The starting design is a 94-residue minibinder set against Ribonuclease 3, or possibly one domain of it, from an unclassified Chloroflexota bacterium.

Target sequence: MRTASVANRECRGRDREIDPCLCVLKGEHETKAKSGSKRKPAAAALRARGSPSGPEAKAKYRFRDRRLLETALTHRSYLHEHNDERSGDFERLEFLGDAVIDLVVAERLYKKFPDLHEGELTAIRASLVSGNALAPIGVRLALPKAARLGRGEEESSGRERAGLAASLFESFVGAVYLDGGYESARVLVERAMARELRGLQAAPPKSGKTLLQEWVQAQHLPLPRYLVVEVRGPEHQRDFRVAVEVDGRVAEGSGMSKREAEEAAASALLDKLTA

Starting design: SLKPGDAVAFTTRGKSGRIVEARVRLGATEEEMRRIIREFVRELRREGMSSEEIVRILAMSAALLRELMAEYPGNKKLEMIKDVVLSEMMRVAQ

Backbone model:
């Protein structure tokens, strides 16, 4: 049955002559119903003014300079919507905290596995400090709940993103390092990551690619095929997206290298295949 | 919010200058979606596009779908369309 008219048309894309454009065509029977009424009040972030349930209580660390904690919990989108001149966003602290976490983890691996070669230690560290690995730690410290997000970011469920939780853990560590020094940061990292550090094994974890290959071979299926779908960003901050296919089933993954994206894609496909 | 009567339309200009379109309703089944995307690929081939060019168009279409999915988180129909586009891309890349 032919519908009477096109009510709304939203188009995106078309940077080059042959580039595709994607348009959303609203149903012909929808009148004036607007989804704009899904405004959620921006729930005030639970302030960390000494709350026993906040990040300081969970991390067992109390800031002397509270501006560092504020900065560590402030997303860029919040500053866009607020004239808060003294508080920056968390990105510079994230940069610093990443280095501190790497050092603490590397030192622990060095001491625990004196017989492993550098390549094996590097692989184990990478699995422990990836964004996907750090995200649950950030959640356990209640960092996403305490973060300050702009209204648009809040409405797009930004508080629930794994990447945000990982970034907040890194920025929180950076803030503790500046406020309390290396030992305070080291103690925090070891305590916050205690589950992951206690479970360490002498062998690197099997990669998602290896697990998928083993699974498909056990099923007598063809080997997985990988294709780079998209590469974005400047040369020193590339974001790769890779698709993987087995027997008509597909998944994709992303990462800061082609290899990392392939591992994420393989893990995602294996999850689909074994669900 | 998106409803089953809403659709996603993929358009590109063929080498003859003709607009090639695939229109996928959110209420469509996976089989219907696959048929529509396969016909889109066939039309691109009639426009003289190579397999490499078609793979690029499908990859860019998937990227645009990811952007749309960010605006409608949890929409399984948009995810299904993306999976069909990627599956067809992998087939053409073979």
């Amino acid at each position: 049955m032919r519908t009477a008219s096109v009510a709304n048309r939203e188009c995106r894309g078309r940077d080059r002559e042959i580039d595709p454009c994607l348009c959303v065509l609203k149903g012909e029977h929808e009148t004036k119903a607007k989804s704009g009424s899904k405004r959620k009040p921006a729930a005030a972030a639970l302030r960390a003014r000494g709350s026993p349930s906040g990040p300081e209580a969970k991390a067992k660390y109390r800031f002397r300079d509270r501006r560092l904690l504020e900065t560590a919990l402030t997303h860029r989108s919040y500053l866009h919507e607020h004239n808060d001149e003294r508080s920056g966003d968390f990105e510079r602290l994230e940069f610093l905290g990443d280095a501190v976490i790497d050092l603490v983890v590397a030192e622990r691996l060095y001491k625990k596995f004196p017989d492993l070669h550098e390549g094996e230690l590097t692989a184990i560290r990478a699995s422990l400090v990836s964004g996907n690995a750090l995200a649950p730690i950030g959640v356990r410290l209640a960092l996403p709940k305490a973060a300050r997000l702009g209204r648009g970011e809040e409405e797009s469920s930004g508080r629930e993103r794994a990447g945000l939780a990982a970034s907040l853990f890194e920025s929180f560590v950076g803030a503790v390092y500046l406020d309390g020094g290396y030992e305070s940061a080291r103690v925090l990292v070891e305590r916050a990551m205690a589950r992951e550090l206690r479970g360490l094994q002498a062998a690197p974890p099997k990669s998602g690619k290896t697990l998928l290959q083993e699974w498909v071979q056990a099923q007598h299926l063809p080997l997985p095929r990988y294709l780079v779908v998209e590469v974005r960003g400047p040369e020193h901050q590339r974001d790769f997206r890779v698709a993987v296919e087995v027997d008509g089933r597909v998944a994709e993954g992303s990462g800061m290298s082609k290899r990392e994206a392939e591992e994420a894609a393989a893990s995602a496909l294996l999850d689909k295949l074994t669900a | 919010s998106l409803k089953p009567g809403d659709a996603v339309a993929f358009t590109t200009r063929g080498k003859s200058g003709r607009i090639v379109e695939a229109r996928v309703r959110l209420g469509a089944t996976e089989e219907e979606m696959r048929r529509i995307i396969r016909e889109f690929v066939r039309e691109l081939r009639r426009e003289g596009m190579s397999s490499e060019e078609i793979v690029r168009i499908l990859a860019m279409s998937a990227a645009l779908l990811r952007e749309l999915m960010a605006e409608y988180p949890g929409n399984k129909k948009l995810e299904m369309i993306k999976d069909v586009v990627l599956s067809e891309m992998m087939r053409v890349a073979q």

The binder meets two patches. Its first strand pairs with the target's C21–L25 strand, while its second helix covers the neighbouring P20 and L22. Its third helix lies across a separate target sheet that includes L227, V250 and E252.

All structures and binding outcomes here come from computation, and none from experiment. Each step makes replacements in the binder and is compared with the incumbent, the best design so far.

## Step 1: T11R and M60K

Q: Binder T11 makes a backbone hydrogen bond with target C21, and binder M60 rests against target D19 and P20. If we swap in T11R and M60K, does the predicted hold change?

A: Yes, it improves, and this becomes the incumbent. R11 keeps the backbone bond, while K60 keeps methionine's contacts and adds a salt bridge to D19. Lysine plausibly suits this spot by offering a hydrocarbon stem to the proline and a positive tip to the aspartate, though neither replacement is tested alone.

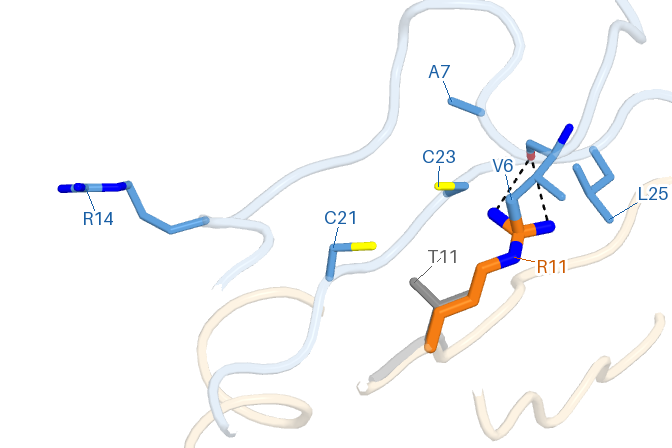
T11R near target C21, C23 and L25, with the old side chain gray, the new one orange and target residues blue. Throughout, dashed lines are the polar contacts of just the one model drawn; the discussion ignores those that don't recur across predictions.

## Step 2: M90F

Q: Binder M90 lies against target R225, Y226, L227 and E245, with a backbone hydrogen bond to R225. Is M90F bad news for predicted binding?

A: No, good news: predicted binding rises, and we have a new incumbent. F90 keeps those contacts and also reaches target A243, V244 and V250. The broad, rigid ring probably covers this largely nonpolar surface more fully than a slender methionine can.

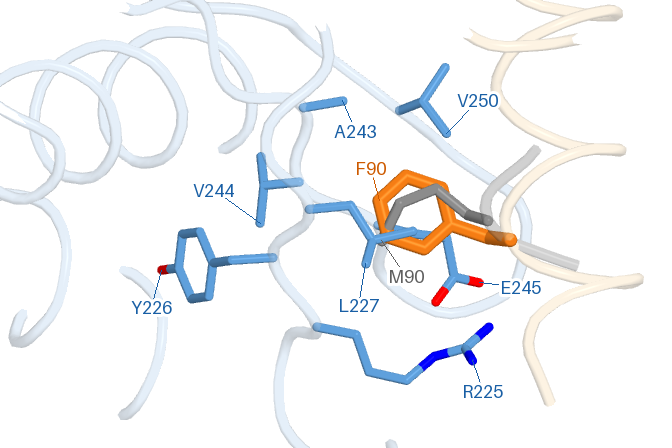
M90F among target R225–L227, A243–E245 and V250.

## Step 3: R13Q and I57L

Q: Binder R13 only grazes target E17 and I18, and binder I57 sits against target P20. Could you say whether R13Q with I57L is favourable?

A: It is predicted to be neutral, so the incumbent stays. Q13 still grazes I18 and L57 still meets P20, although binder T12 loses touch with that proline. Trading a marginal contact and exchanging similar hydrophobic residues apparently changes little.

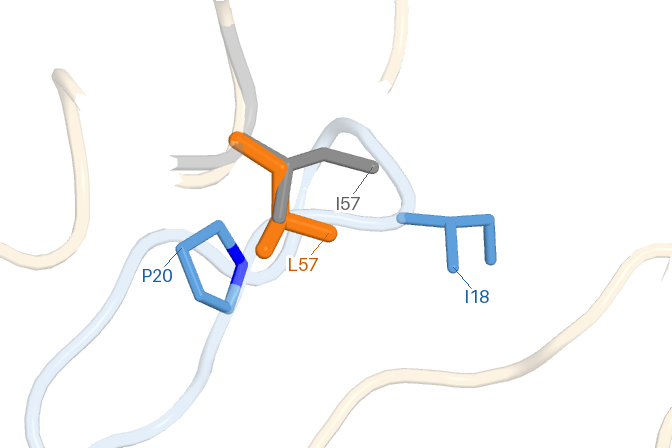
I57L beside target I18 and P20.

## Step 4: R23E

Q: Binder R23, on the second strand, leans against target L25. Can we order R23E without worrying about losing binding?

A: Yes, binding is expected to hold steady, and the incumbent remains. E23 meets L25 too. Since the charge has been reversed, the contact probably depends on the side chain's hydrocarbon stem.

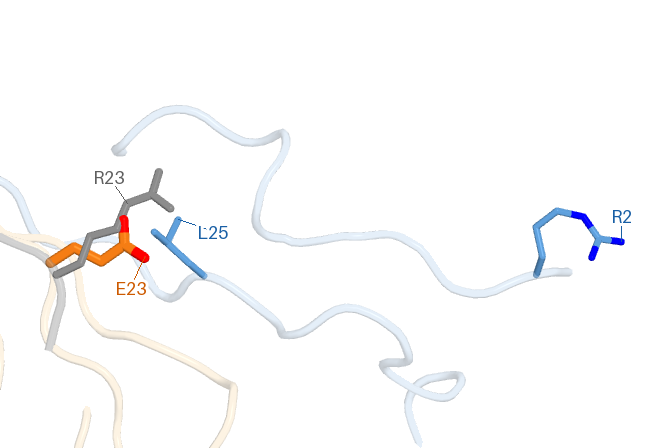
R23E with target R2 and L25.

## Step 5: S1Q and E71K

Q: Binder S1 has a backbone hydrogen bond to target K26, and binder E71 just brushes target K34. Does swapping in S1Q and E71K alter the modelled hold?

A: Not really, and we keep the incumbent. Q1 retains the bond, and K71 brushes target A7 instead. Binder E53 and I57 pick up target I18, with no evident benefit. Neither replaced side chain seems to bear much load.

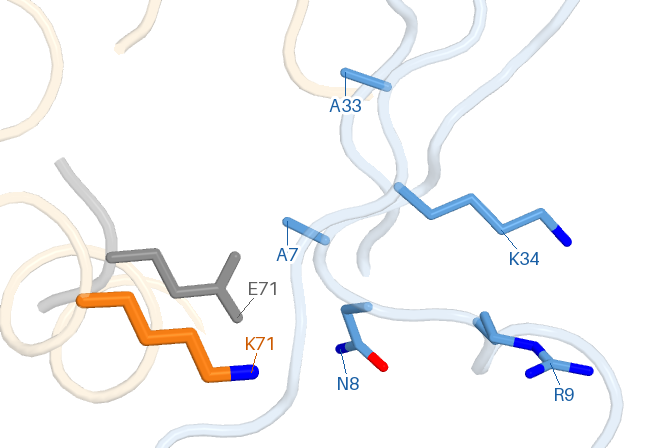
E71K near target A7, R9 and K34.

## Step 6: R23K

Q: Return to binder R23 and its contact with target L25. Does R23K spell trouble for binding?

A: No, the prediction is neutral, and the incumbent stands. K23 also rests against L25. Arginine, glutamate and lysine all supply a run of methylene groups, which may be all this leucine needs.

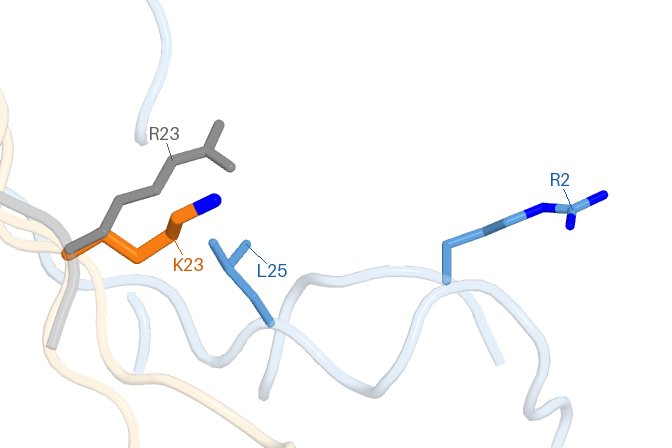
R23K with target R2 and L25.

## Step 7: L65H and L86G

Q: Binder L65 touches target L22, and binder L86 nestles against target A243, V250 and E252. Would L65H with L86G be a favourable change?

A: No, it is predicted to be unfavourable, and the incumbent stays. H65 still meets L22, but G86 hardly reaches V250. The binder shifts, gaining some contacts but losing binder L64's with target P20 and binder K82's salt bridge to target E252. Glycine removes a hydrophobic side chain and tends to loosen helices, making it the likelier culprit, but the more polar histidine may share the blame.

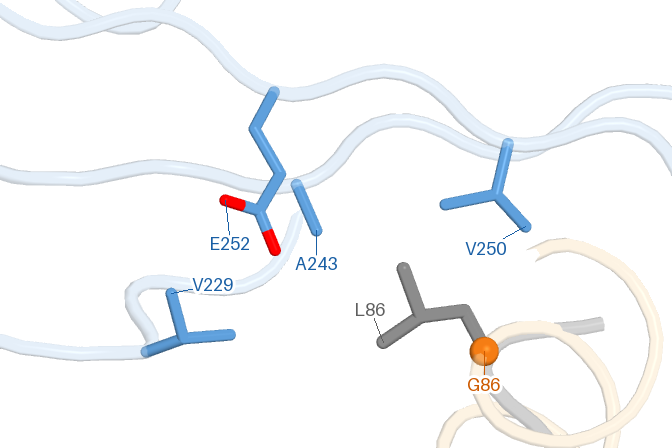
L86G opposite target V229, A243, V250 and E252.

## Step 8: F90L

Q: Binder F90 spans target R225–L227, A243–E245 and V250. Can we order F90L without fear of losing binding?

A: No, predicted binding drops sharply, and the incumbent keeps its place. L90 retains the backbone bond to R225, but otherwise rests only against L227 and E245. Binder L86 trades target A243 for V229, and binder S87 loses its hydrogen bond to target G248. Being hydrophobic is apparently not enough: leucine has neither methionine's reach nor phenylalanine's breadth.

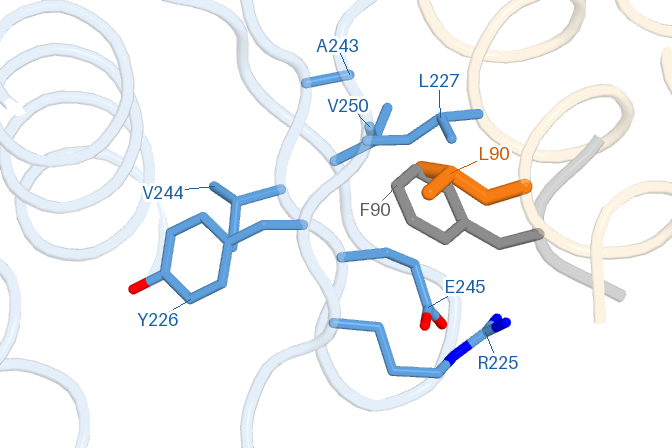
F90L among target R225–L227, A243–E245 and V250.

## Step 9: Q94Y

Q: Binder Q94, at the C terminus, touches target R225. With Q94Y swapped in, is the computed grip any different?

A: It is much as before, so the incumbent remains. Y94 adds contact with target L227, but the backbone bonds from binder F90 to R225 and from binder S1 to target K26 disappear. Gains and losses may simply cancel.

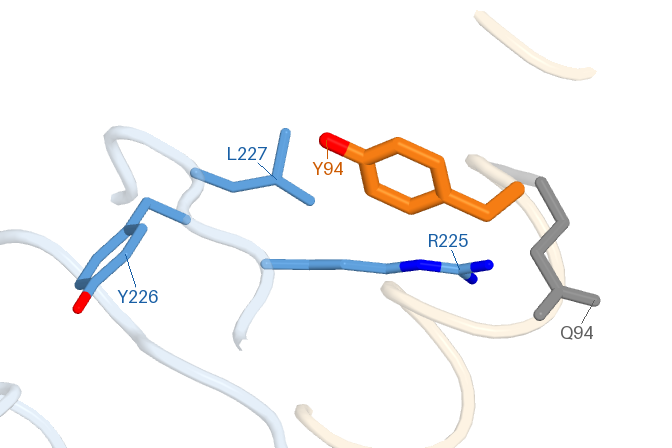
Q94Y beside target R225, Y226 and L227.

## Step 10: L68R and K82A

Q: Binder L68 rests against target V24, and binder K82 forms a salt bridge with target E252. Are L68R and K82A bad news?

A: No, predicted binding is about level, and the incumbent stays. R68 reaches both L22 and V24 on the target, presumably through its long stem. A82 makes no lasting contact, and binder R66 loses its salt bridge to target E230. These bridges look dispensable, unless the new packing compensates for them.

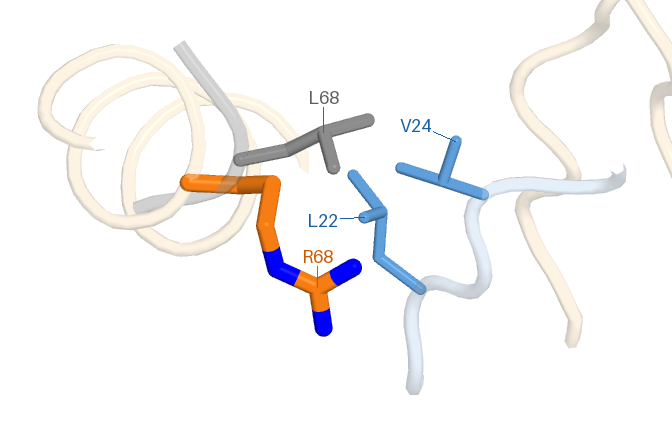
L68R beside target L22 and V24.

## Step 11: R11Q and R34M

Q: Binder R11 pairs with target C21 through the backbone, and binder R34 skims target G248. Could you tell whether R11Q with R34M is favourable?

A: It is predicted to neither help nor harm, leaving the incumbent in place. Q11 keeps the bond and also lies against C21, while M34 has no consistent contact. Threonine, arginine and glutamine all maintain the pairing, which hints, without proving it, that K60 supplies the gain in step 1.

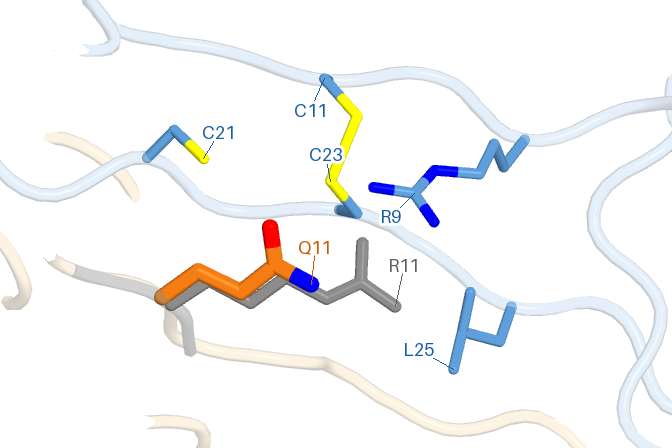
R11Q near target C11, C21 and C23.

## Step 12: K3Q

Q: Binder K3, in the N-terminal loop, has no regular partner on the target. Is K3Q safe to order?

A: Yes, modelled binding holds steady, and we keep the incumbent. Q3 finds no partner either, which probably explains the indifference. Elsewhere, binder R11 comes against target C11 to no apparent effect.

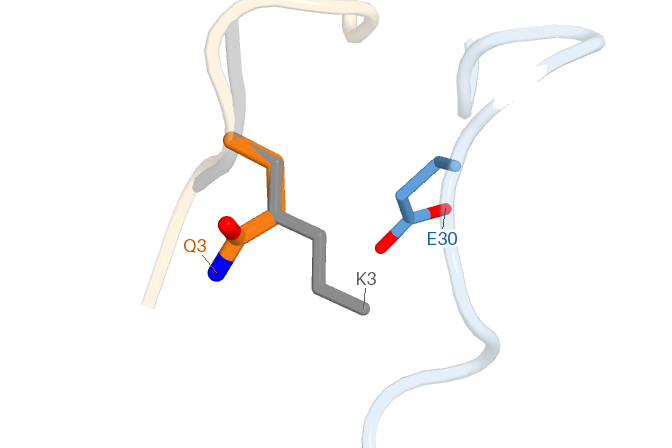
K3Q near target E30, with the old binder laid onto the new pose.

## Step 13: L2E and E71Y

Q: Binder L2 lightly touches target V24 and K26, and binder E71 brushes target K34. If we swap in L2E and E71Y, does the predicted hold change?

A: Not appreciably, so the incumbent stands. E2 makes no lasting contact, while Y71 settles against target G36. Binder S1 and D6 lose their hydrogen bond and salt bridge to target K26, but D6 gains a backbone bond with target L25. This edge of the interface seems able to rearrange at little cost.

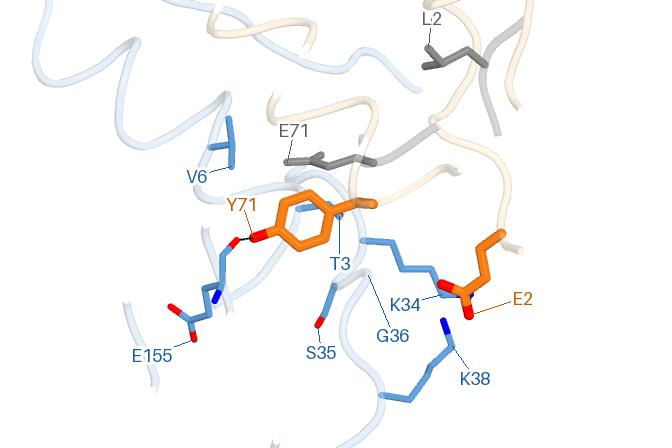
E71Y and L2E, with target residues including V6, K34, S35 and G36.

## Step 14: S1Y

Q: Consider binder S1 again, with its backbone bond to target K26. Is S1Y bad news for binding?

A: No, the prediction is neutral, and the incumbent stays. Y1 makes the same bond, as serine and glutamine do, so the side chain here probably matters little.

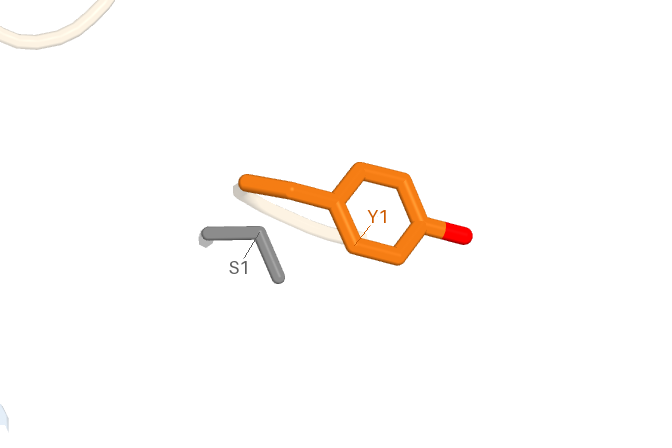
S1Y, with no target residue close enough to be drawn.

## What the predictions favor

The best design comes from step 2. It carries T11R, M60K and M90F, and is predicted to bind far better than the starting design, with a confidently modelled interface.

Final design: SLKPGDAVAFRTRGKSGRIVEARVRLGATEEEMRRIIREFVRELRREGMSSEEIVRILAKSAALLRELMAEYPGNKKLEMIKDVVLSEMFRVAQ

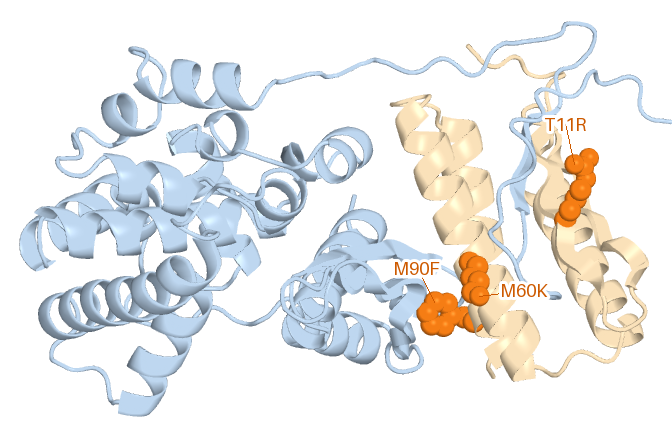
The whole final complex, with the target pale blue, the binder pale orange and the side chains that differ from the start as orange spheres.

The predictions most clearly favor a broad aromatic side chain at binder position 90, covering the target sheet around L227, A243 and V250. Phenylalanine outperforms methionine, and leucine is the one to avoid. They also favor keeping leucines at binder 86, on the same sheet, and 65, against target L22, although the evidence against glycine and histidine there comes only from the pair together.

At the other patch, the favored design pairs the backbone of binder residues 7, 9 and 11 with target L25, C23 and C21, and keeps hydrophobic side chains at binder 8, 10, 57 and 64 against target P20 and L22. Lysine at binder 60 appears to suit target D19. Binder positions 1, 3, 23, 71 and 94 accept the replacements tried without predicted gain, so the priority is to preserve the strand pairing and keep both hydrophobic patches well covered.